A lysine stands among hydrophobic side chains on one helix of the target, a MarR family DNA-binding transcriptional regulator from Sanguibacter, bringing a positive charge to a largely nonpolar site. All structures and binding outcomes described here come from a model, and none has been measured.

Target sequence: MTPAPPTPSEAVEREAIMRQLVAAQHVWETTITPRMIGQLLTFPLTIQQLKVLAILVTDPRGNTAQGLATAIGVSLATMSGILDRLGNQGMLTRTEDPNDHRVRRVVATPQGRETVQRLFTTKPEMDRMPLDRMALDDVRALLQGVQAMVRAMGDDPTPPGTLPDDAPAG

The starting design is a 70-residue minibinder that meets the site with two helices: SKEEIEEELKELEYYIEEFLAKASFNKKLLKEKGGKFSKKMQKFLQLNADANKFMAELWTIKYNGVKKRL

Modelled complex:
């Protein structure tokens, strides 16, 4: 149902508030952009390259090109290209297996290990900042505003308790 | 120690589950109400779902590596 028409004073207040919200939009967008996405964008590596490095770090002996290709589901030719680019960026090196000199292994460099360590600072709690530093009353107000905005965008009224924190437990 | 490895695995499992839950929520919202959102918001929801899924995959790689030490 449409709310009652605002009084002239309420209309002026609403317009002033809306102007402030619009003026703050790019700050608001930067602030609410998940910090996880911002951190992921700092890596000059593709998703496939990051996966390869993550696998390499799980075993200090590294892996073979075929083992890596199998692990991420690509051809050996595709994996060779990925490994060449990571090598050119200083993220990995090739070495002989100490137990069989005919076996070539791929091993992460210290830079590659550091890259993976930085990647694994990306934890699910990261996106709680700055919310974790806000007073509880301010977090409640933000939730109320977001829920109202979602309702205004949708055709179906949704009770306030149906956003992400109401998702079914597993 | 075995207890330390098992505690680490529980922590990693929590990270995997949390990232998967976030990815599922963004996907569900996009699927059920996607047409009601601006194109910019639709792209954001998709990017956020993909990023959370990718992080869950990365933490799974680490989980599997740690599990091998049991």
């Amino acid at each position: 149902m449409t709310p009652a028409p605002p009084t002239p004073s309420e209309a002026v207040e609403r317009e002033a508030i809306m102007r402030q919200l619009v003026a703050a939009q790019h700050v608001w967008e930067t602030t609410i952009t998940p910090r996880m996405i911002g951190q992921l964008l700092t890596f000059p590596l593709t998703i496939q390259q990051l996966k390869v490095l993550a696998i390499l770090v799980t075993d200090p002996r590294g892996n073979t090109a075929q083992g890596l290709a199998t692990a991420i589901g690509v051809s050996l030719a595709t994996m060779s290209g990925i490994l060449d680019r990571l090598g050119n960026q200083g993220m990995l090196t090739r070495t002989e297996d100490p137990n069989d000199h005919r076996v070539r292994r791929v091993v992460a460099t210290p830079q590659g290990r550091e890259t993976v360590q930085r990647l694994f600072t990306t934890k699910p709690e990261m996106d709680r900042m700055p919310l974790d530093r806000m007073a509880l009353d301010d977090v409640r107000a933000l939730l109320q505003g977001v829920q109202a905005m979602v309702r205004a965008m949708g055709d179906d009224p949704t009770p306030p308790g149906t956003l992400p924190d109401d998702a079914p437990a597993g | 120690s075995k207890e330390e490895i098992e505690e680490e695995l529980k922590e990693l499992e929590y990270y995997i589950e949390e990232f998967l839950a976030k990815a599922s929520f963004n996907k569900k919202l996009l699927k059920e109400k996607g047409g009601k959102f601006s194109k910019k918001m639709q792209k954001f929801l998709q990017l956020n779902a993909d990023a959370n899924k990718f992080m869950a995959e990365l933490w799974t790689i680490k989980y599997n590596g740690v599990k091998k030490r049991l």

The binder's first helix lies along target K123, P124 and E125. Its second covers target M36, I37 and L40, the helix bearing that lysine, K51, and the patch at L119 and F120. Mutations are always in the binder, and each variant is made from and compared with the best design so far, initially the starting design.

F19I replaces a first-helix phenylalanine that rests against target M36, K123 and P124. Predicted binding is much weaker. The model finds no reliable placement for the binder, perhaps because the shorter, branched isoleucine cannot span these residues as the flat ring does.

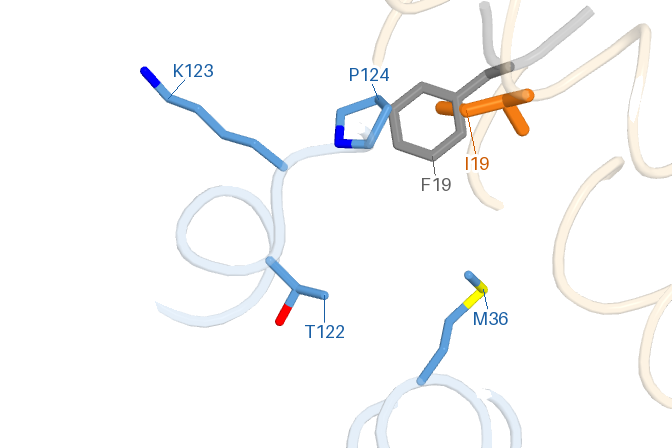
F19I beside target M36, T122, K123 and P124, with the old side chain gray, the new one orange and target residues blue. Each close-up shows one of several predicted models, with close polar atoms joined by dashes; the text counts only contacts that most of the models share.

F25M and M55P come together. Binder F25 touches target P164, while M55, in the second helix, lies against target M36, L40 and T122. The calculation strongly disfavors the pair. M25 finds no lasting partner, P55 keeps only M36, and the binder shifts, losing packing at its F19, F44 and L47. Proline tends to disrupt helices, but the two effects cannot be separated.

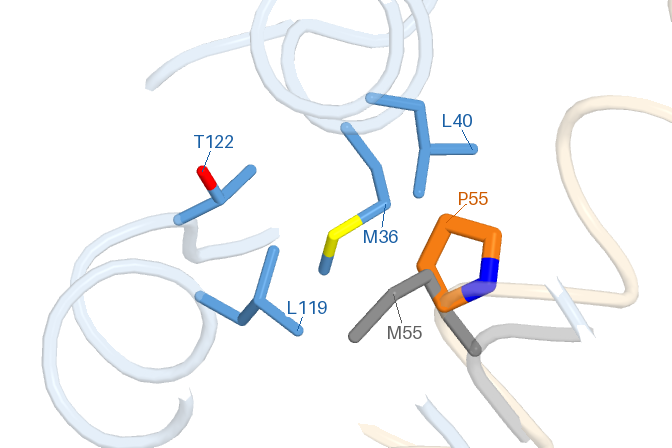
M55P with target M36, L40, L119 and T122.

E57D shortens the second-helix glutamate that forms a salt bridge with target K51. The mutation is predicted to be neutral and is not kept. Aspartate preserves the bridge and also packs against the lysine, which suggests that either acid can reach it.

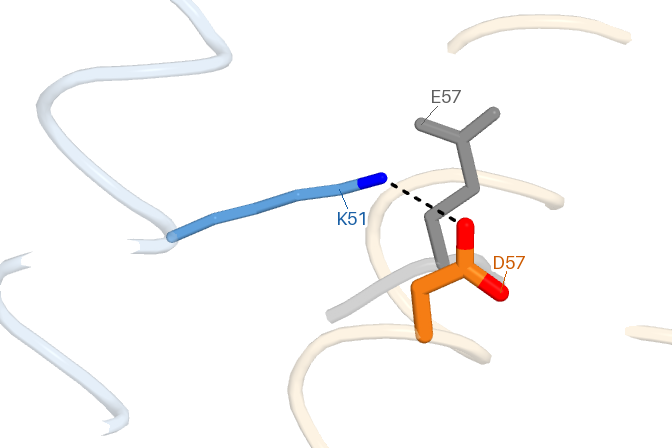
E57D with target K51.

F19H puts a smaller, polar ring in place of the phenylalanine touching target M36, K123 and P124. Predicted affinity is lower. Histidine retains only P124, and elsewhere binder A51 leaves target I37 and binder W59 loses its hydrogen bond. Ring shape without phenylalanine's hydrophobic surface appears insufficient.

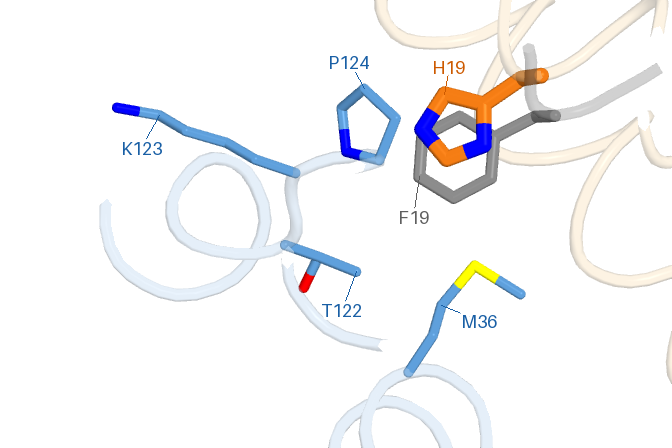
F19H with target M36, T122, K123 and P124.

E57H exchanges the acid paired with target K51 for histidine. By the model, this variant is far less likely to bind. No dependable pose emerges, plausibly because a mostly uncharged ring cannot supply the salt bridge that both glutamate and aspartate make.

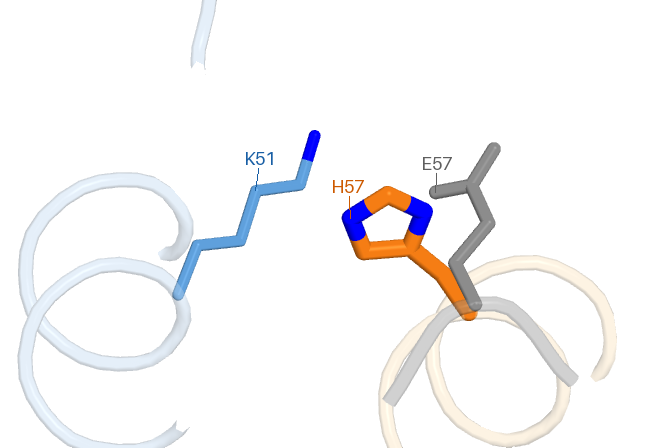
E57H with target K51.

The next variant combines Y14H and W59R. Binder Y14 hydrogen-bonds to target E125; W59, in the second helix, packs against target F120 and K123 and bonds to the backbone of T122. Together the mutations are predicted to be strongly deleterious. The binder moves, and H14 has no consistent contact. R59 still touches F120 and bonds to the target backbone at L119, F120 and T122, so added hydrogen bonds do not rescue the pair.

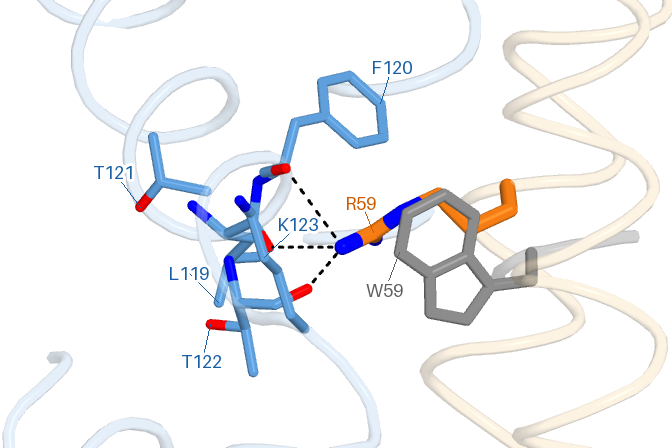
W59R with target L119, F120, T121, T122 and K123.

F25Y adds a hydroxyl to the ring touching target P164, and A51M lengthens a second-helix alanine that touches target I37. The calculation favors this variant, which becomes the best design so far. Y25 bonds to the backbone of target T162 and rests on L163, while M51 reaches target M36, I37 and L40. Methionine may fill hydrophobic space that alanine leaves empty, though neither mutation is tested alone.

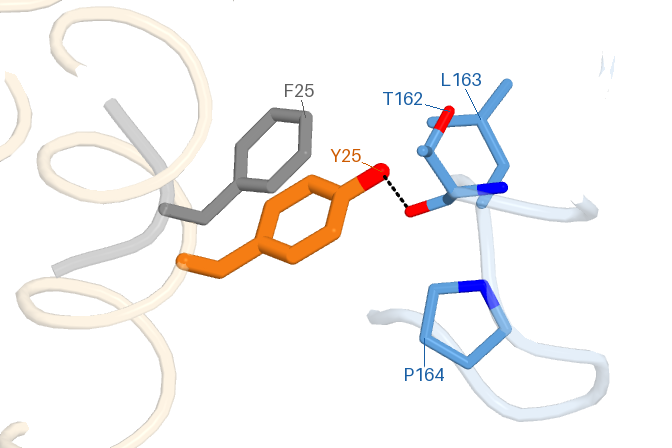
F25Y with target T162, L163 and P164.

F19I is now paired with F44M, removing the binder ring against target M36, K123 and P124 and the second-helix ring against target P34. Predicted affinity is far lower. In a displaced pose, I19 touches only P124 and M44 holds nothing consistently. The earlier result for F19I could account for this, leaving the effect of F44M unknown.

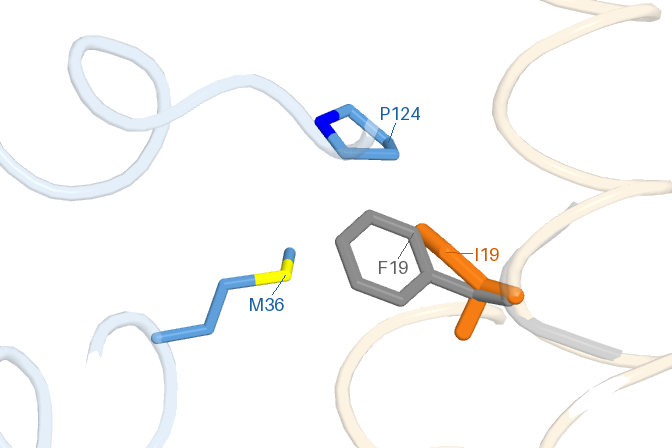
F19I with target M36 and P124, the old binder superimposed on the new pose.

W59F shrinks the tryptophan that contacts target F120, K123 and the T122 backbone. The result is much weaker predicted binding. Phenylalanine keeps only F120, the pose changes, and binder L58 loses its own contact with that residue. Tryptophan probably suits this spot because it combines a broad ring with an NH donor, which phenylalanine lacks.

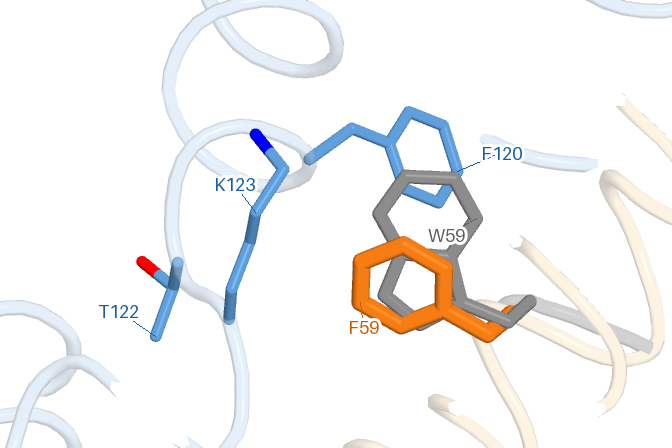
W59F with target F120, T122 and K123.

E18F places an aromatic ring where a first-helix glutamate leans on target P124. It is heavily disfavored by the calculation. F18 touches target P124 and D127, but the binder shifts: its F19 leaves target M36, its F44 leaves P34, and its K22 loses a hydrogen bond to the P124 backbone. A hydrophobic group may fit poorly at this polar edge.

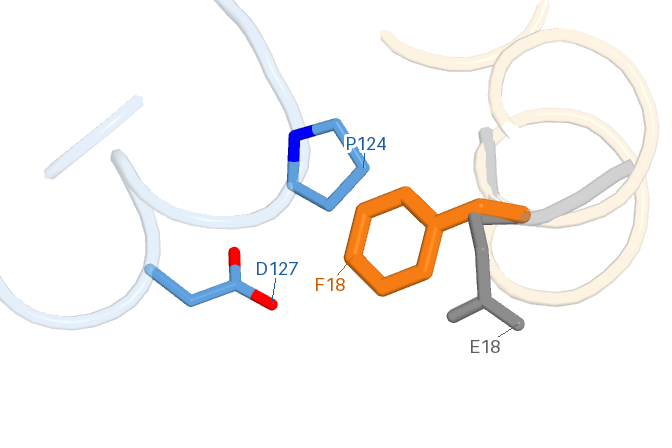
E18F with target P124 and D127, the old binder overlaid on the new pose.

Y25R replaces the tyrosine that contacts target L163 and the T162 backbone. Predicted affinity is essentially unchanged, and Y25 stays. Arginine makes no persistent contact, while binder M51 gains one with target I47. The tyrosine's interactions with this stretch near the target's C-terminus therefore seem dispensable.

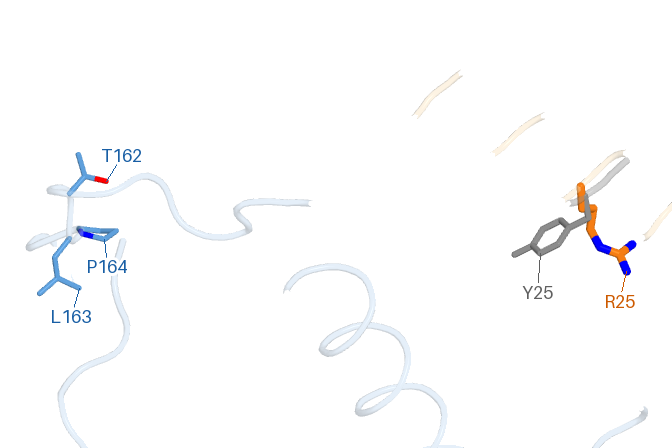
Y25R with target T162, L163 and P164.

E18L swaps the glutamate beside target P124 for leucine. The model makes binding far less likely and cannot place the binder with confidence. As leucine is smaller than phenylalanine, bulk alone is a poor explanation; losing the charge or polarity may be the shared problem.

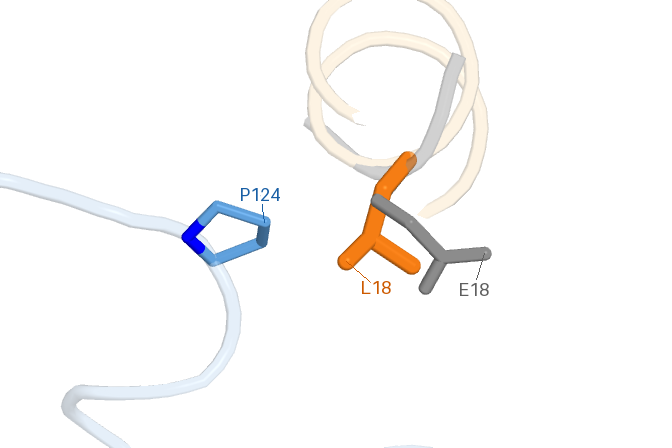
E18L with target P124, the variant superimposed on the earlier design's pose.

N52F enlarges a second-helix asparagine that touches target M36. This is predicted to be highly deleterious. F52 still meets M36, but binder K22 loses its bond to the target P124 backbone. The ring may crowd the interface, although the contacts do not explain so large a drop.

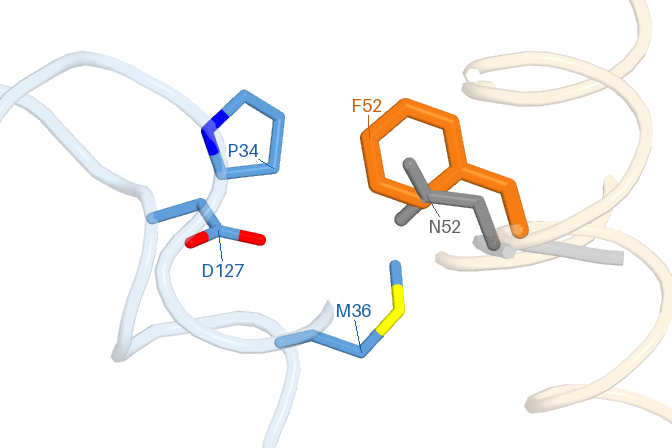
N52F with target P34, M36 and D127.

F19Y adds a hydroxyl to the phenylalanine lying against target M36, K123 and P124. Predicted binding weakens sharply. Y19 keeps K123 and P124 and bonds to the K123 backbone, but it leaves M36, and the shifted binder loses packing at its F44, M51 and N52. Isoleucine, histidine and tyrosine all fail to hold M36, suggesting that this position needs a full-sized, nonpolar ring.

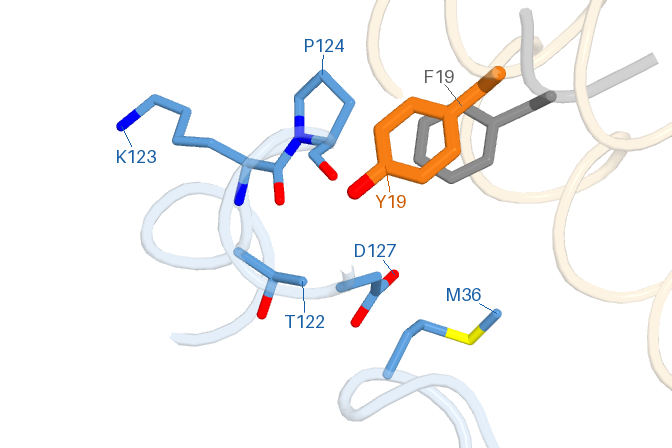
F19Y with target M36, T122, K123, P124 and D127.

E18F returns alongside N48L, changing the glutamate on target P124 and a second-helix asparagine that only grazes target M36 and I37. The calculation strongly disfavors the combination. F18 meets target P124 and R128, and L48 meets target T33, in an altered pose. Binder F19 and K22 lose the same contacts as with E18F alone, so little can be concluded about N48L.

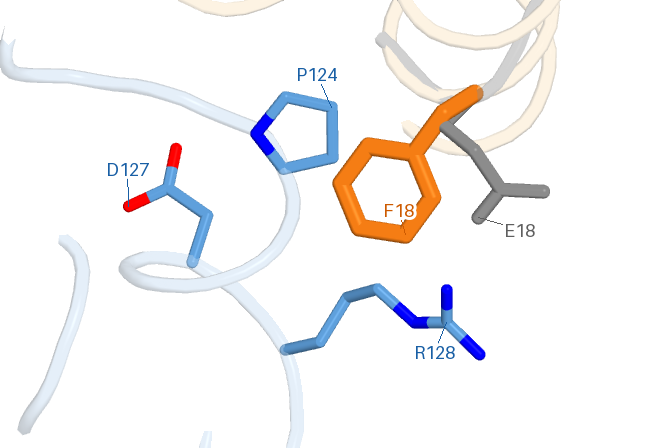
E18F with target P124, D127 and R128, the old binder laid over the new pose.

K33R and L58W alter a first-helix lysine that brushes target T162 and a second-helix leucine set against target K51, L119 and F120. This variant is much less likely to bind, by the model. It has no trustworthy pose. Tryptophan may be too large for the space between those target residues, but a contribution from K33R cannot be excluded.

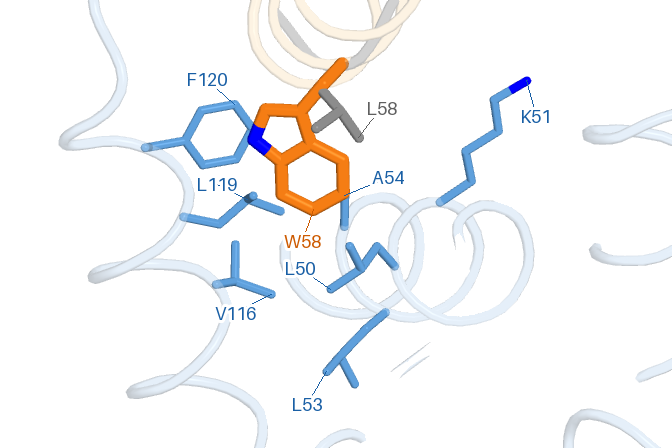
L58W with target L50, K51, L53, A54, V116, L119 and F120, the variant laid over the earlier design's pose.

L58M changes the same leucine, against target K51, L119 and F120, to methionine. Predicted affinity is higher, and this becomes the best design so far, retaining Y25 and M51. M58 keeps the same partners, and binder M55 gains contact with target L119. A flexible, unbranched side chain probably fits the space better and lets its neighbor settle in.

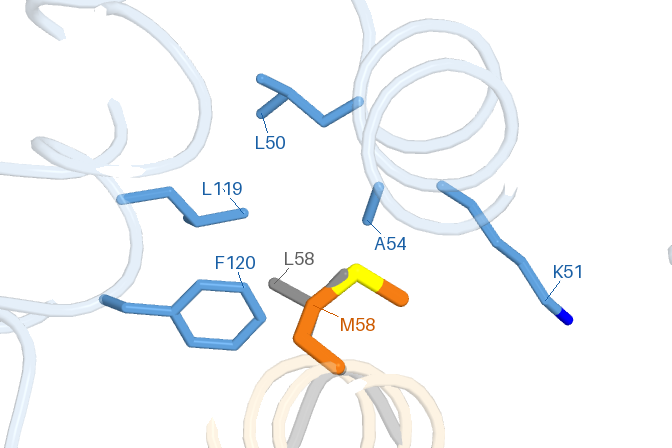
L58M with target L50, K51, A54, L119 and F120.

I61T puts threonine in place of the second-helix isoleucine resting on target A54 and I55. The mutation is predicted to be severely deleterious, and no convincing pose remains. Threonine is similarly branched but smaller and polar, so it likely covers this hydrophobic patch poorly.

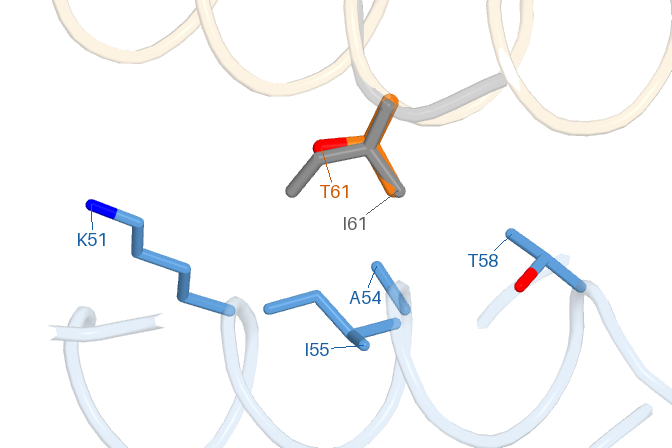
I61T with target K51, A54, I55 and T58, the variant overlaid on the earlier design's pose.

E57Y substitutes tyrosine for the glutamate that pairs with target K51. Predicted binding is far weaker. As with histidine, the model settles on no reliable pose, consistent with a need for negative charge here, though ring bulk may also matter.

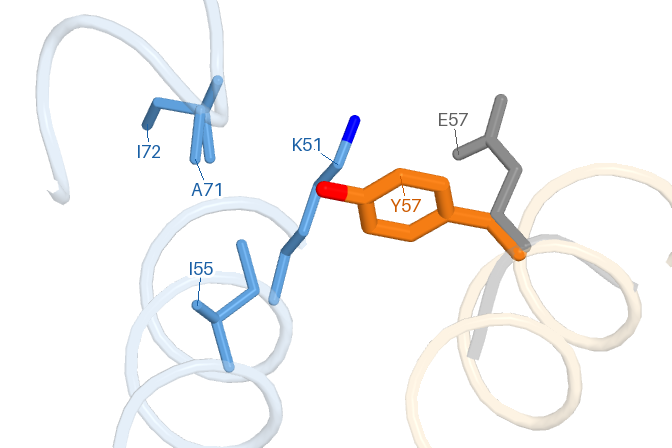
E57Y with target K51, I55, A71 and I72, the variant superimposed on the earlier design's pose.

The best design overall carries F25Y, A51M and L58M, has a confidently modelled interface, and is favored over the start by the calculation: SKEEIEEELKELEYYIEEFLAKASYNKKLLKEKGGKFSKKMQKFLQLNADMNKFMAEMWTIKYNGVKKRL

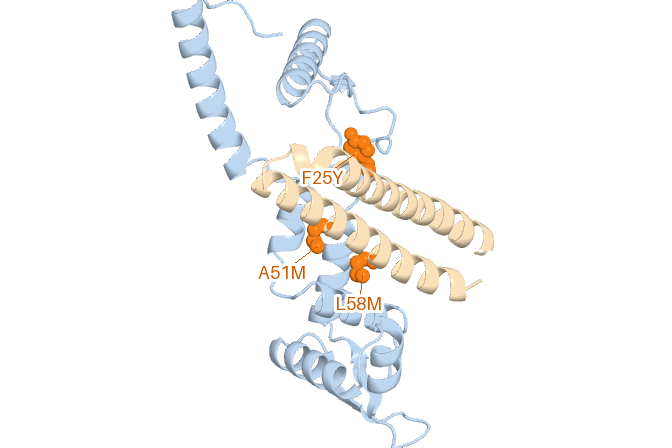
The final complex, with the target pale blue, the binder pale orange and side chains that differ from the start as orange spheres.

The predictions favor a hydrophobic second helix with flexible side chains at its center. Binder M58 fits against target K51, L119 and F120, while M51, introduced together with Y25, spreads over target M36, I37, L40 and I47. Binder F54 and M55 continue this surface, and I61 provides nonpolar cover for target A54 and I55.

Around that core, the model prefers phenylalanine at binder position 19, linking target M36 to K123 and P124, and tryptophan at 59, packing on target F120 while bonding to the T122 backbone. Target K51 calls for an acid at binder position 57, either glutamate or aspartate. Glutamate is preferred at binder position 18 and asparagine at 52, whereas 25 accepts tyrosine or arginine.

The predictions argue against hydrophobic replacements at binder position 18, rings at 52 or 57, a small polar residue at 61, and even close substitutes for F19 or W59. Proline at 55 and tryptophan at 58 are suspect, though each is tried only in a pair. A new contact or hydrogen bond seems to be worth little when it comes with a shift that pulls the binder off its existing packing.